The target was an ABC transporter ATP-binding protein from Nitrososphaerota.

Target sequence: MDIPKVHYIVLLGFLEILDDLGGKSDVAGIASKQGLELDDLLPILESGEMLDLIQVTAGDVSITEQGHLFIVASPKVQKKMLRDIVINLDTFKKLVDLIKRSEKGRISKDEVLEFVSNQDVATQSPDGDSSNEFDWIVEWGRQALILNYDANEESISIRQR

Starting binder sequence: MTAEEYFKLFEAEAEKLGLKNASSEQYKRIFKKQARRAGGDEEYMKEAILTLIGFLKLVEKKQ

This is the structural model for those sequences.
């Protein structure tokens, strides 16, 4: 299931740091210099690769051409690029279709969790790992201006843009 | 507001949160680039402060 498991602002902060270093660095070196453990970096690296903003090859991390265009873009263009990237992740394509087919244009947290469970049947864990997926869906759906979240109803709907 | 003024705001916010490593030439360079990119957009620069605060919290394990 394609969803970034890092806060957007953390990934964006990492991109700014990598750009300052010249757009490429060895992973162990950047971890050491920034005071990060590798386990702290892995979600950032995985999410950056998922979004095609960074590439990790043979222990080096570099900004992709898309990543460079993203970080130098004006604020409005940057959010438009983020929306285009995230809405084309397979998870968000399917989720948006599910919401559009719902009777009220809105689905509950329980419906989202059922959706997540159906997507990852082969890798599903009995310890409830999929429960965190709702939080990441809300994070990235809101950051990318795709979803609205109603905290009182614990439901999501499509953000009109 | 100038890039240096935004950097001072970032340092002040980090101090309020108990973050000790905000004073960095790297972060100062980043703010200069962000200020040029923003072209006077104050909301962009407020978000830029939050971005580096979020990253610094990760570095100092204060999330």
């Amino acid at each position: 299931m394609d969803i970034p498991k890092v806060h957007y602002i953390v990934l964006l902060g990492f991109l700014e740091i990598l750009d300052d270093l010249g757009g490429k660095s060895d992973v162990a070196g950047i971890a050491s210099k920034q005071g990060l453990e590798l386990d702290d970096l892995l979600p950032i690296l995985e999410s950056g690769e998922m979004l095609d903003l960074i590439q990790v090859t043979a222990g080096d991390v570099s900004i992709t051409e898309q990543g460079h265009l993203f970080i130098v873009a004006s604020p409005k263009v940057q959010k438009k690029m983020l929306r285009d990237i995230v809405i084309n992740l397979d998870t968000f394509k399917k989720l948006v279709d599910l919401i559009k087919r719902s009777e009220k244009g809105r689905i509950s947290k329980d419906e989202v969790l059922e959706f997540v469970s159906n997507q990852d049947v082969a890798t599903q864990s009995p310890d409830g790992d999929s429960s965190n997926e709702f939080d990441w869906i809300v994070e990235w759906g809101r950051q990318a201006l795709i979803l609205n979240y109603d905290a009182n109803e614990e439901s999501i709907s499509i953000r009109q843009r | 507001m100038t890039a240096e003024e935004y950097f001072k705001l970032f340092e002040a916010e980090a101090e309020k949160l108990g973050l000790k490593n905000a004073s960095s030439e790297q972060y100062k360079r980043i703010f200069k680039k962000q200020a040029r990119r923003a072209g006077g957009d104050e909301e962009y620069m407020k978000e830029a402060i939050l971005t580096l605060i979020g990253f610094l919290k990760l570095v100092e394990k204060k999330q």

All structures and outcomes described here were predicted computationally, and none was measured experimentally.

The first variant introduced p.Arg37Trp into helix 2 of the starting binder, the initial incumbent. Arg37 formed a salt bridge with target Glu16, hydrogen-bonded to the backbone of target Ile71 and lay against residues 71–73. When the mutation was modeled, the complex was greatly destabilized. No reliable binding pose emerged, possibly because a rigid, neutral indole could not replace the charge and reach of arginine.

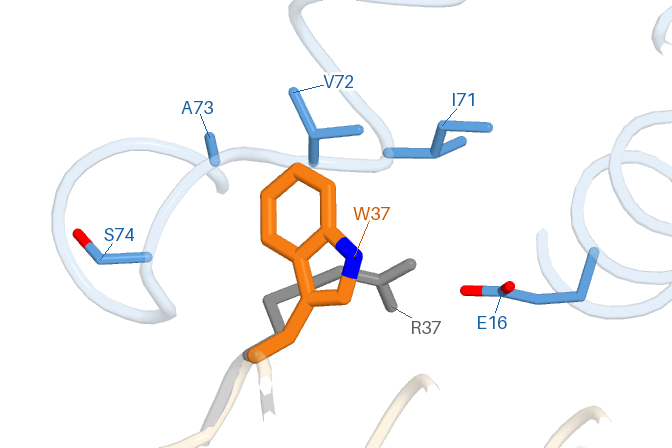
p.Arg37Trp overlaid on the earlier pose near target Glu16 and Ile71–Ser74, with the old side chain gray, the new one orange and target residues blue. In every panel, a dashed line is a polar contact in that particular model; only those that persist from model to model count as bonds in the text.

The mutation p.Arg29His, also in helix 2, replaced an arginine that paired with target Asp20. The variant was predicted to bind far less strongly than the incumbent. Histidine still hydrogen-bonded to Asp20, but the salt bridge was gone, suggesting that this carboxylate needed a positively charged partner.

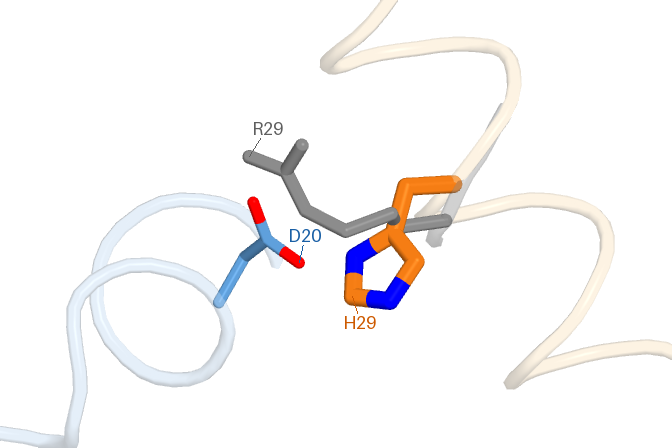
p.Arg29His beside target Asp20.

In helix 3, p.Thr51Val altered a residue resting on target Ile9 and Leu12. The modeled binder now engaged the target more readily, and this variant became the incumbent. Valine kept both contacts, and exchanging a hydroxyl for a methyl probably suited these nonpolar neighbors. Elsewhere, binder Gln34 gained a hydrogen bond to target Glu16, and binder Tyr44 gained one to the backbone of target Ile71.

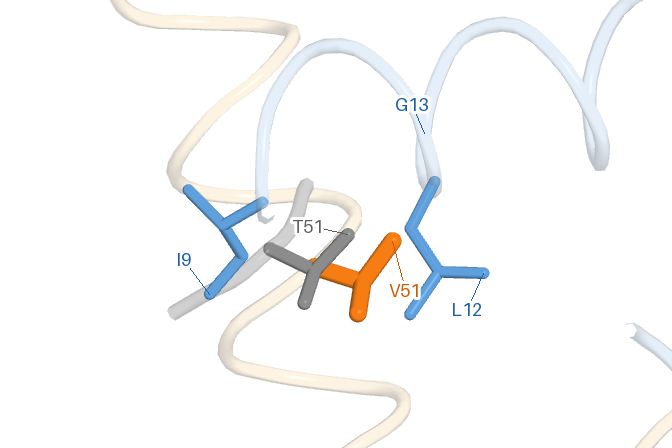
p.Thr51Val with target Ile9, Leu12 and Gly13.

One turn further along, p.Phe55Trp enlarged a ring that contacted target Gly13, Phe14 and Ile17. In terms of predicted binding, it improved on the incumbent and was carried forward. Tryptophan retained those partners, reached target Val10, Leu36 and Ile44, and both touched and hydrogen-bonded to target Gln34. The indole probably filled this largely hydrophobic site more completely while supplying a donor that phenylalanine lacked.

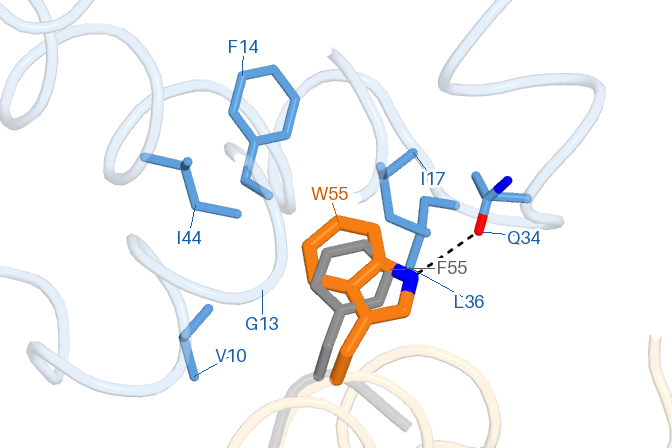
p.Phe55Trp among target Val10, Gly13, Phe14, Ile17, Gln34, Leu36 and Ile44.

The helix 2 mutation p.Gln26Arg replaced a glutamine that lay against target Ile17 and Asp20 and hydrogen-bonded to target Asp20 and Gln34. Modeling it destabilized the complex. Arginine formed a salt bridge with Asp20 but lost the bond to Gln34, and binder Ile30 and Trp55 each lost a hydrophobic contact. The added charge apparently did not compensate for glutamine's ability to link two target residues.

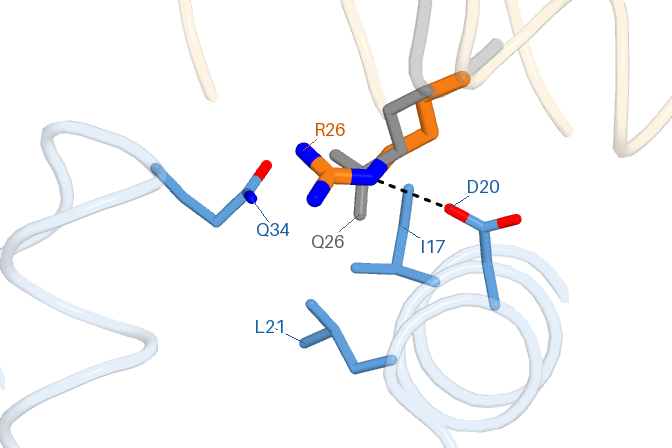
p.Gln26Arg with target Ile17, Asp20, Leu21 and Gln34.

The mutation p.Val51Ile lengthened the side chain touching target Ile9 and Leu12. This variant was expected to bind about as strongly as the incumbent, which was retained. Isoleucine met the same two residues, so its extra carbon seemed to add little.

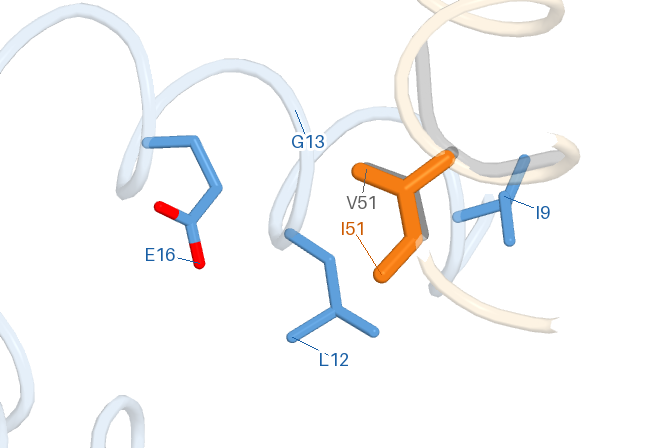
p.Val51Ile with target Ile9, Leu12, Gly13 and Glu16.

At the adjacent helix 3 position, p.Leu50Pro replaced a leucine that only grazed target Ile9. The binder was predicted to engage the target much as before, and leucine was kept. Proline was similarly peripheral, while binder Glu47 gained a contact with target Pro75. Proline usually strains a helix, and the contacts did not explain this tolerance.

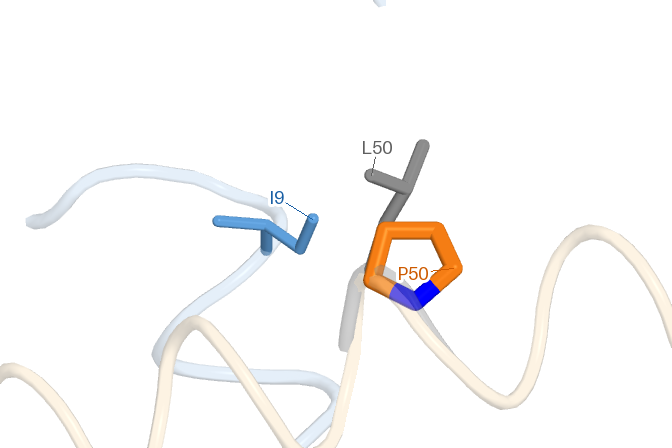
p.Leu50Pro near target Ile9.

Near the end of helix 3, p.Lys61Leu removed a lysine that had paired with target Asp40 in the starting design but had no persistent contact in the incumbent. For predicted binding, it was neither a gain nor a loss, and it was not adopted. Leucine also found no stable partner, suggesting that the position contributed little.

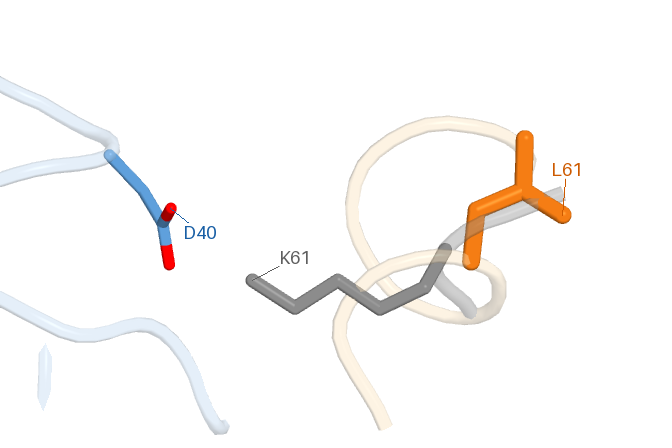
p.Lys61Leu near target Asp40.

The helix 3 mutation p.Val59Leu enlarged a residue in marginal contact with target Gln34 and Leu36. When it was modeled, the complex became less stable. Leucine packed against both residues, so the contacts alone did not account for the loss; the longer side chain may have crowded this target loop.

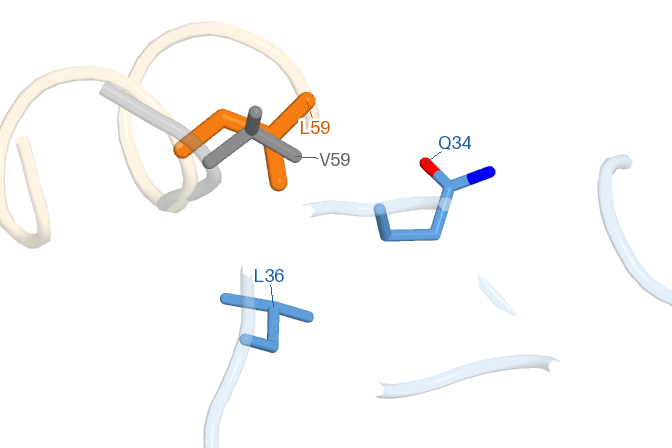
p.Val59Leu beside target Gln34 and Leu36.

In helix 2, p.Ile30Phe replaced a side chain nestled against target Glu16, Ile17 and Asp20. The predictions indicated far weaker binding than for the incumbent. Phenylalanine touched only Glu16, and binder Trp55 lost target Ile44. The flat ring probably fitted the target helix less well than branched isoleucine, a cost that new hydrogen bonds from binder Gln34 and Arg37 did not offset.

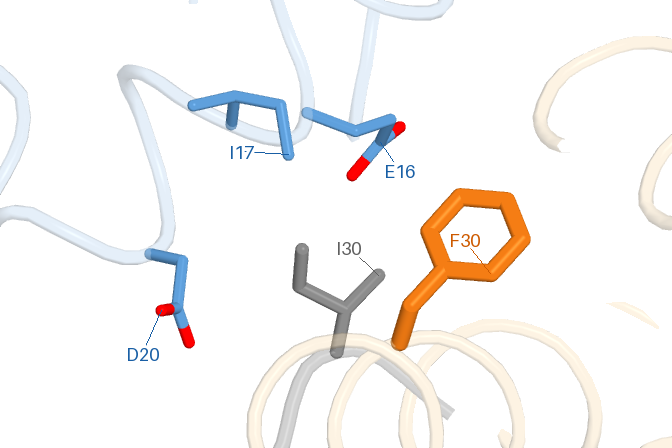
p.Ile30Phe with target Glu16, Ile17 and Asp20.

The mutation p.Trp55Leu removed the indole that spanned target Val10, Gly13, Phe14, Ile17, Leu36 and Ile44 and hydrogen-bonded to target Gln34. The modeled binder now engaged the target much less readily. Leucine reached only Ile17. Together with the phenylalanine comparison, this suggested that the site required a large aromatic surface, with hydrophobicity alone being insufficient.

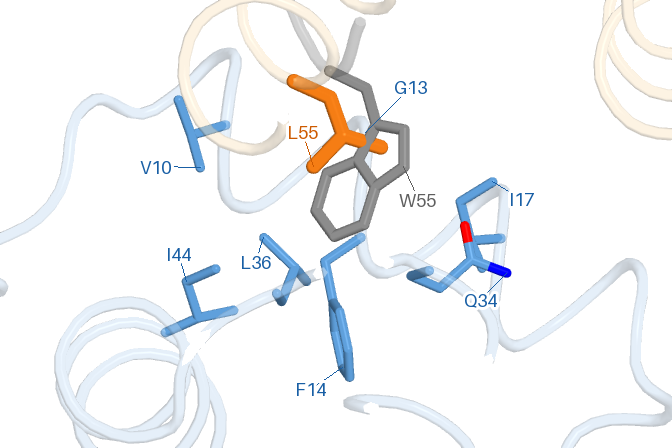
p.Trp55Leu among target Val10, Gly13, Phe14, Ile17, Gln34, Leu36 and Ile44.

The mutation p.Lys61Asn placed a short polar residue where lysine had no lasting target contact. Predicted binding neither improved nor declined appreciably, and the incumbent stood. Asparagine likewise stayed free of the target, which probably explained why charged, nonpolar and neutral polar residues performed alike here.

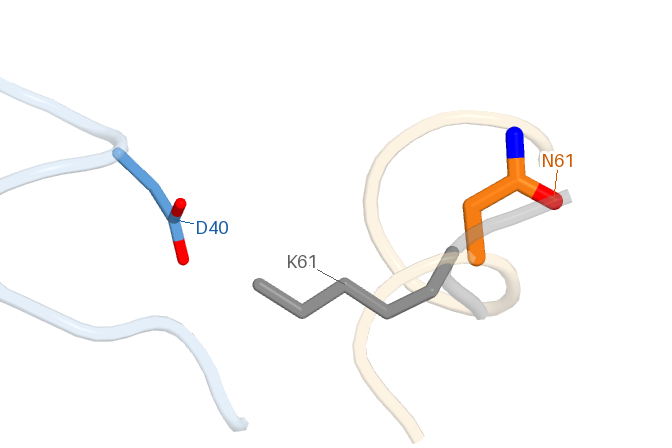
p.Lys61Asn near target Asp40.

With p.Gln26Tyr, an aromatic ring replaced the glutamine that touched target Ile17 and bridged target Asp20 and Gln34. The modeled complex was markedly destabilized. The binder shifted, and tyrosine lay against target Val10, Phe14, Ile17 and Leu36, hydrogen-bonding to the Val10 backbone. Binder Ile30 lost target Glu16 and Ile17. The ring appeared to seek the hydrophobic site used by Trp55, at the expense of the original helix packing.

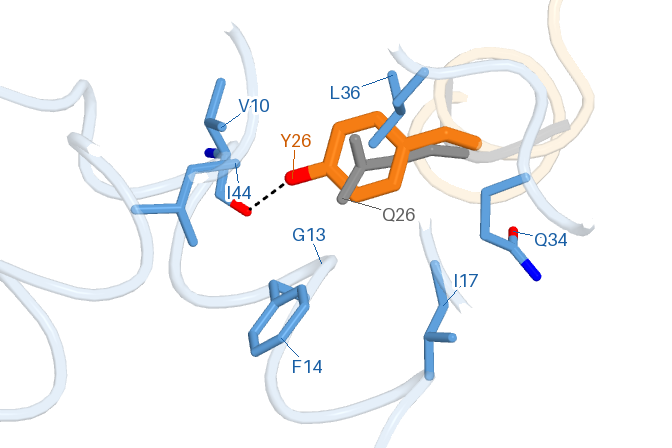
p.Gln26Tyr, with the old binder overlaid on the new pose, near target Val10, Phe14, Ile17, Gln34 and Leu36.

In helix 3, p.Leu58Phe changed a residue whose only partner was target Leu36. The variant was predicted to bind more strongly than the incumbent and replaced it. Phenylalanine kept Leu36 and added target Val10 and Ile44, plausibly extending the hydrophobic cluster around Trp55. Binder Val59 also regained contact with target Leu36.

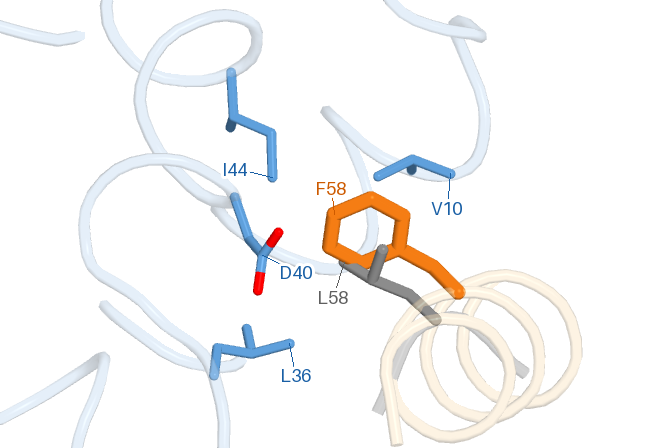
p.Leu58Phe with target Val10, Leu36, Asp40 and Ile44.

The mutation p.Phe58His put a smaller, more polar ring in place of the one contacting target Val10, Leu36 and Ile44. In the model, the binder engaged the target about as before, and phenylalanine was retained. Histidine touched only Val10, so the contacts did not explain the result. A flat ring reaching Val10 may have mattered more than the full set of hydrophobic contacts.

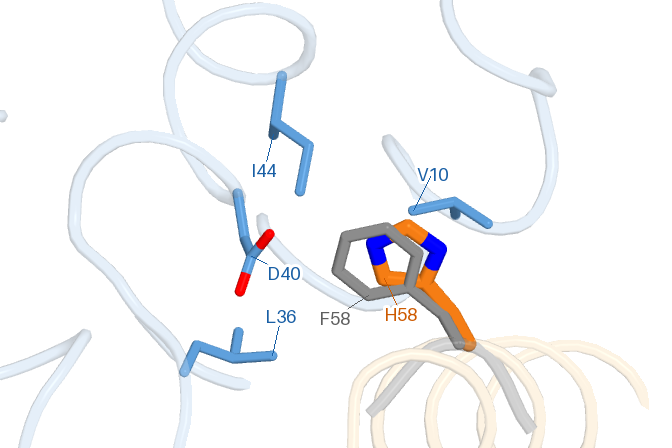
p.Phe58His with target Val10, Leu36, Asp40 and Ile44.

Early in helix 3, p.Tyr44Trp replaced a tyrosine that hydrogen-bonded to the backbone of target Ile71 and rested on target Ser74 and Pro75. In predicted binding, it was level with the incumbent and was not carried forward. Tryptophan lost the hydrogen bond but covered target Val72 through Pro75, and binder Lys33 gained a bond to the backbone of target Asp19. These gains may have balanced the loss.

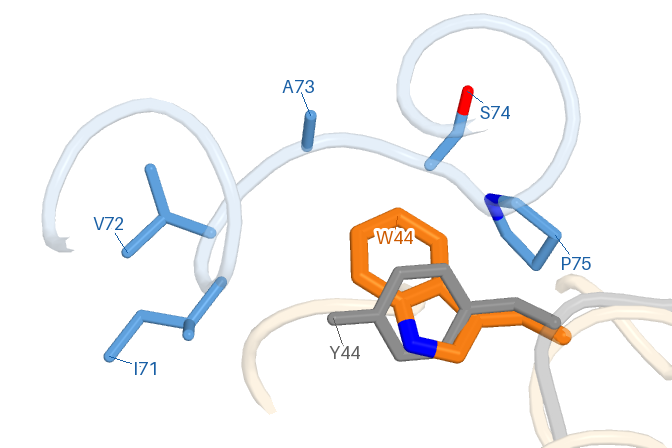
p.Tyr44Trp beside target Ile71–Pro75.

The mutation p.Val51Arg introduced a charge where valine, in this incumbent, touched only target Leu12. When it was modeled, the complex was essentially unaffected, and valine was kept. Arginine contacted target Ile9 and Leu12 and formed a salt bridge with target Glu16, while binder Gln26 lost its packing against target Ile17 and Asp20. Arginine's aliphatic stem probably stood in for valine, with the new bridge offset by losses elsewhere.

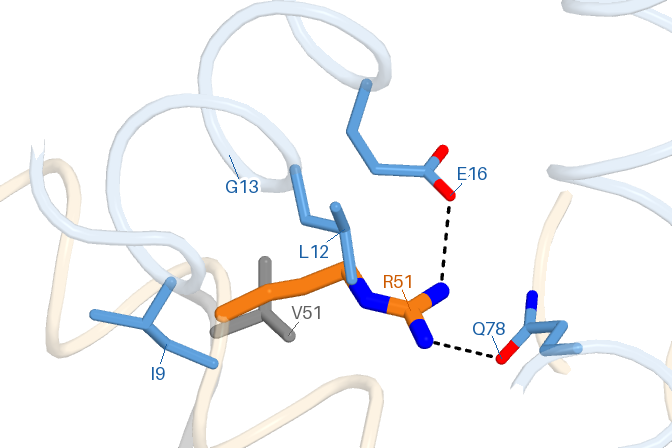
p.Val51Arg with target Ile9, Leu12, Gly13, Glu16 and Gln78.

In the loop between binder helices 2 and 3, p.Asp41Ser removed a charge that made no consistent target contact. The variant was expected to bind about as strongly as the incumbent and was not adopted. Serine also remained unengaged, consistent with a position outside the interface.

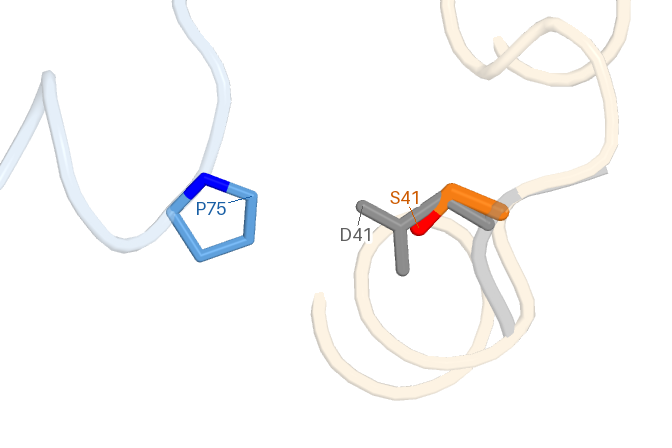
p.Asp41Ser with target Pro75.

The best design carried p.Thr51Val, p.Phe55Trp and p.Leu58Phe. It was predicted to bind far better than the starting binder, with a confidently modeled interface.

Final binder sequence: MTAEEYFKLFEAEAEKLGLKNASSEQYKRIFKKQARRAGGDEEYMKEAILVLIGWLKFVEKKQ

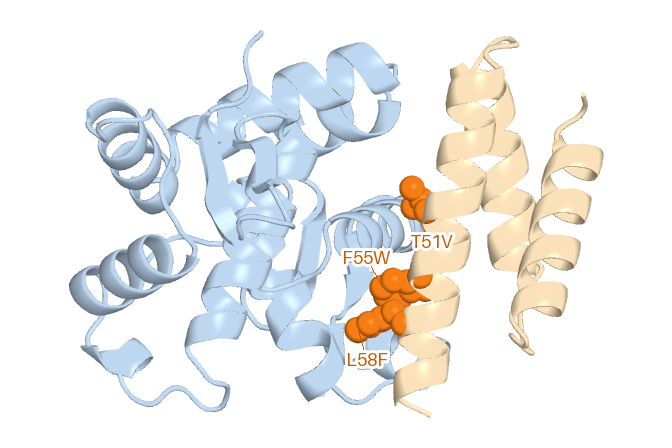
The final complex, with the target pale blue, the binder pale orange and side chains differing from the start shown as orange spheres.

Overall, the predictions favored a binder that filled the target's hydrophobic site from helix 3 and met its acidic residues from helix 2. The site around target Val10, Phe14, Ile17, Leu36 and Ile44 was best served by tryptophan at binder position 55, with a ring at 58 and compact valine at 59. Position 51 preferred valine to threonine against target Leu12, with no further gain from isoleucine or arginine, and position 44 accepted tyrosine or tryptophan against target Pro75. On helix 2, the models favored arginines at 29 and 37 for target Asp20 and Glu16, isoleucine at 30 against target Ile17, and glutamine at 26 to link target Asp20 and Gln34. Binder positions 41, 50 and 61 tolerated the mutations tried. The changes to avoid were removing either of those arginines, shrinking residue 55, and adding bulk at 26, 30 or 59, even where it created new contacts.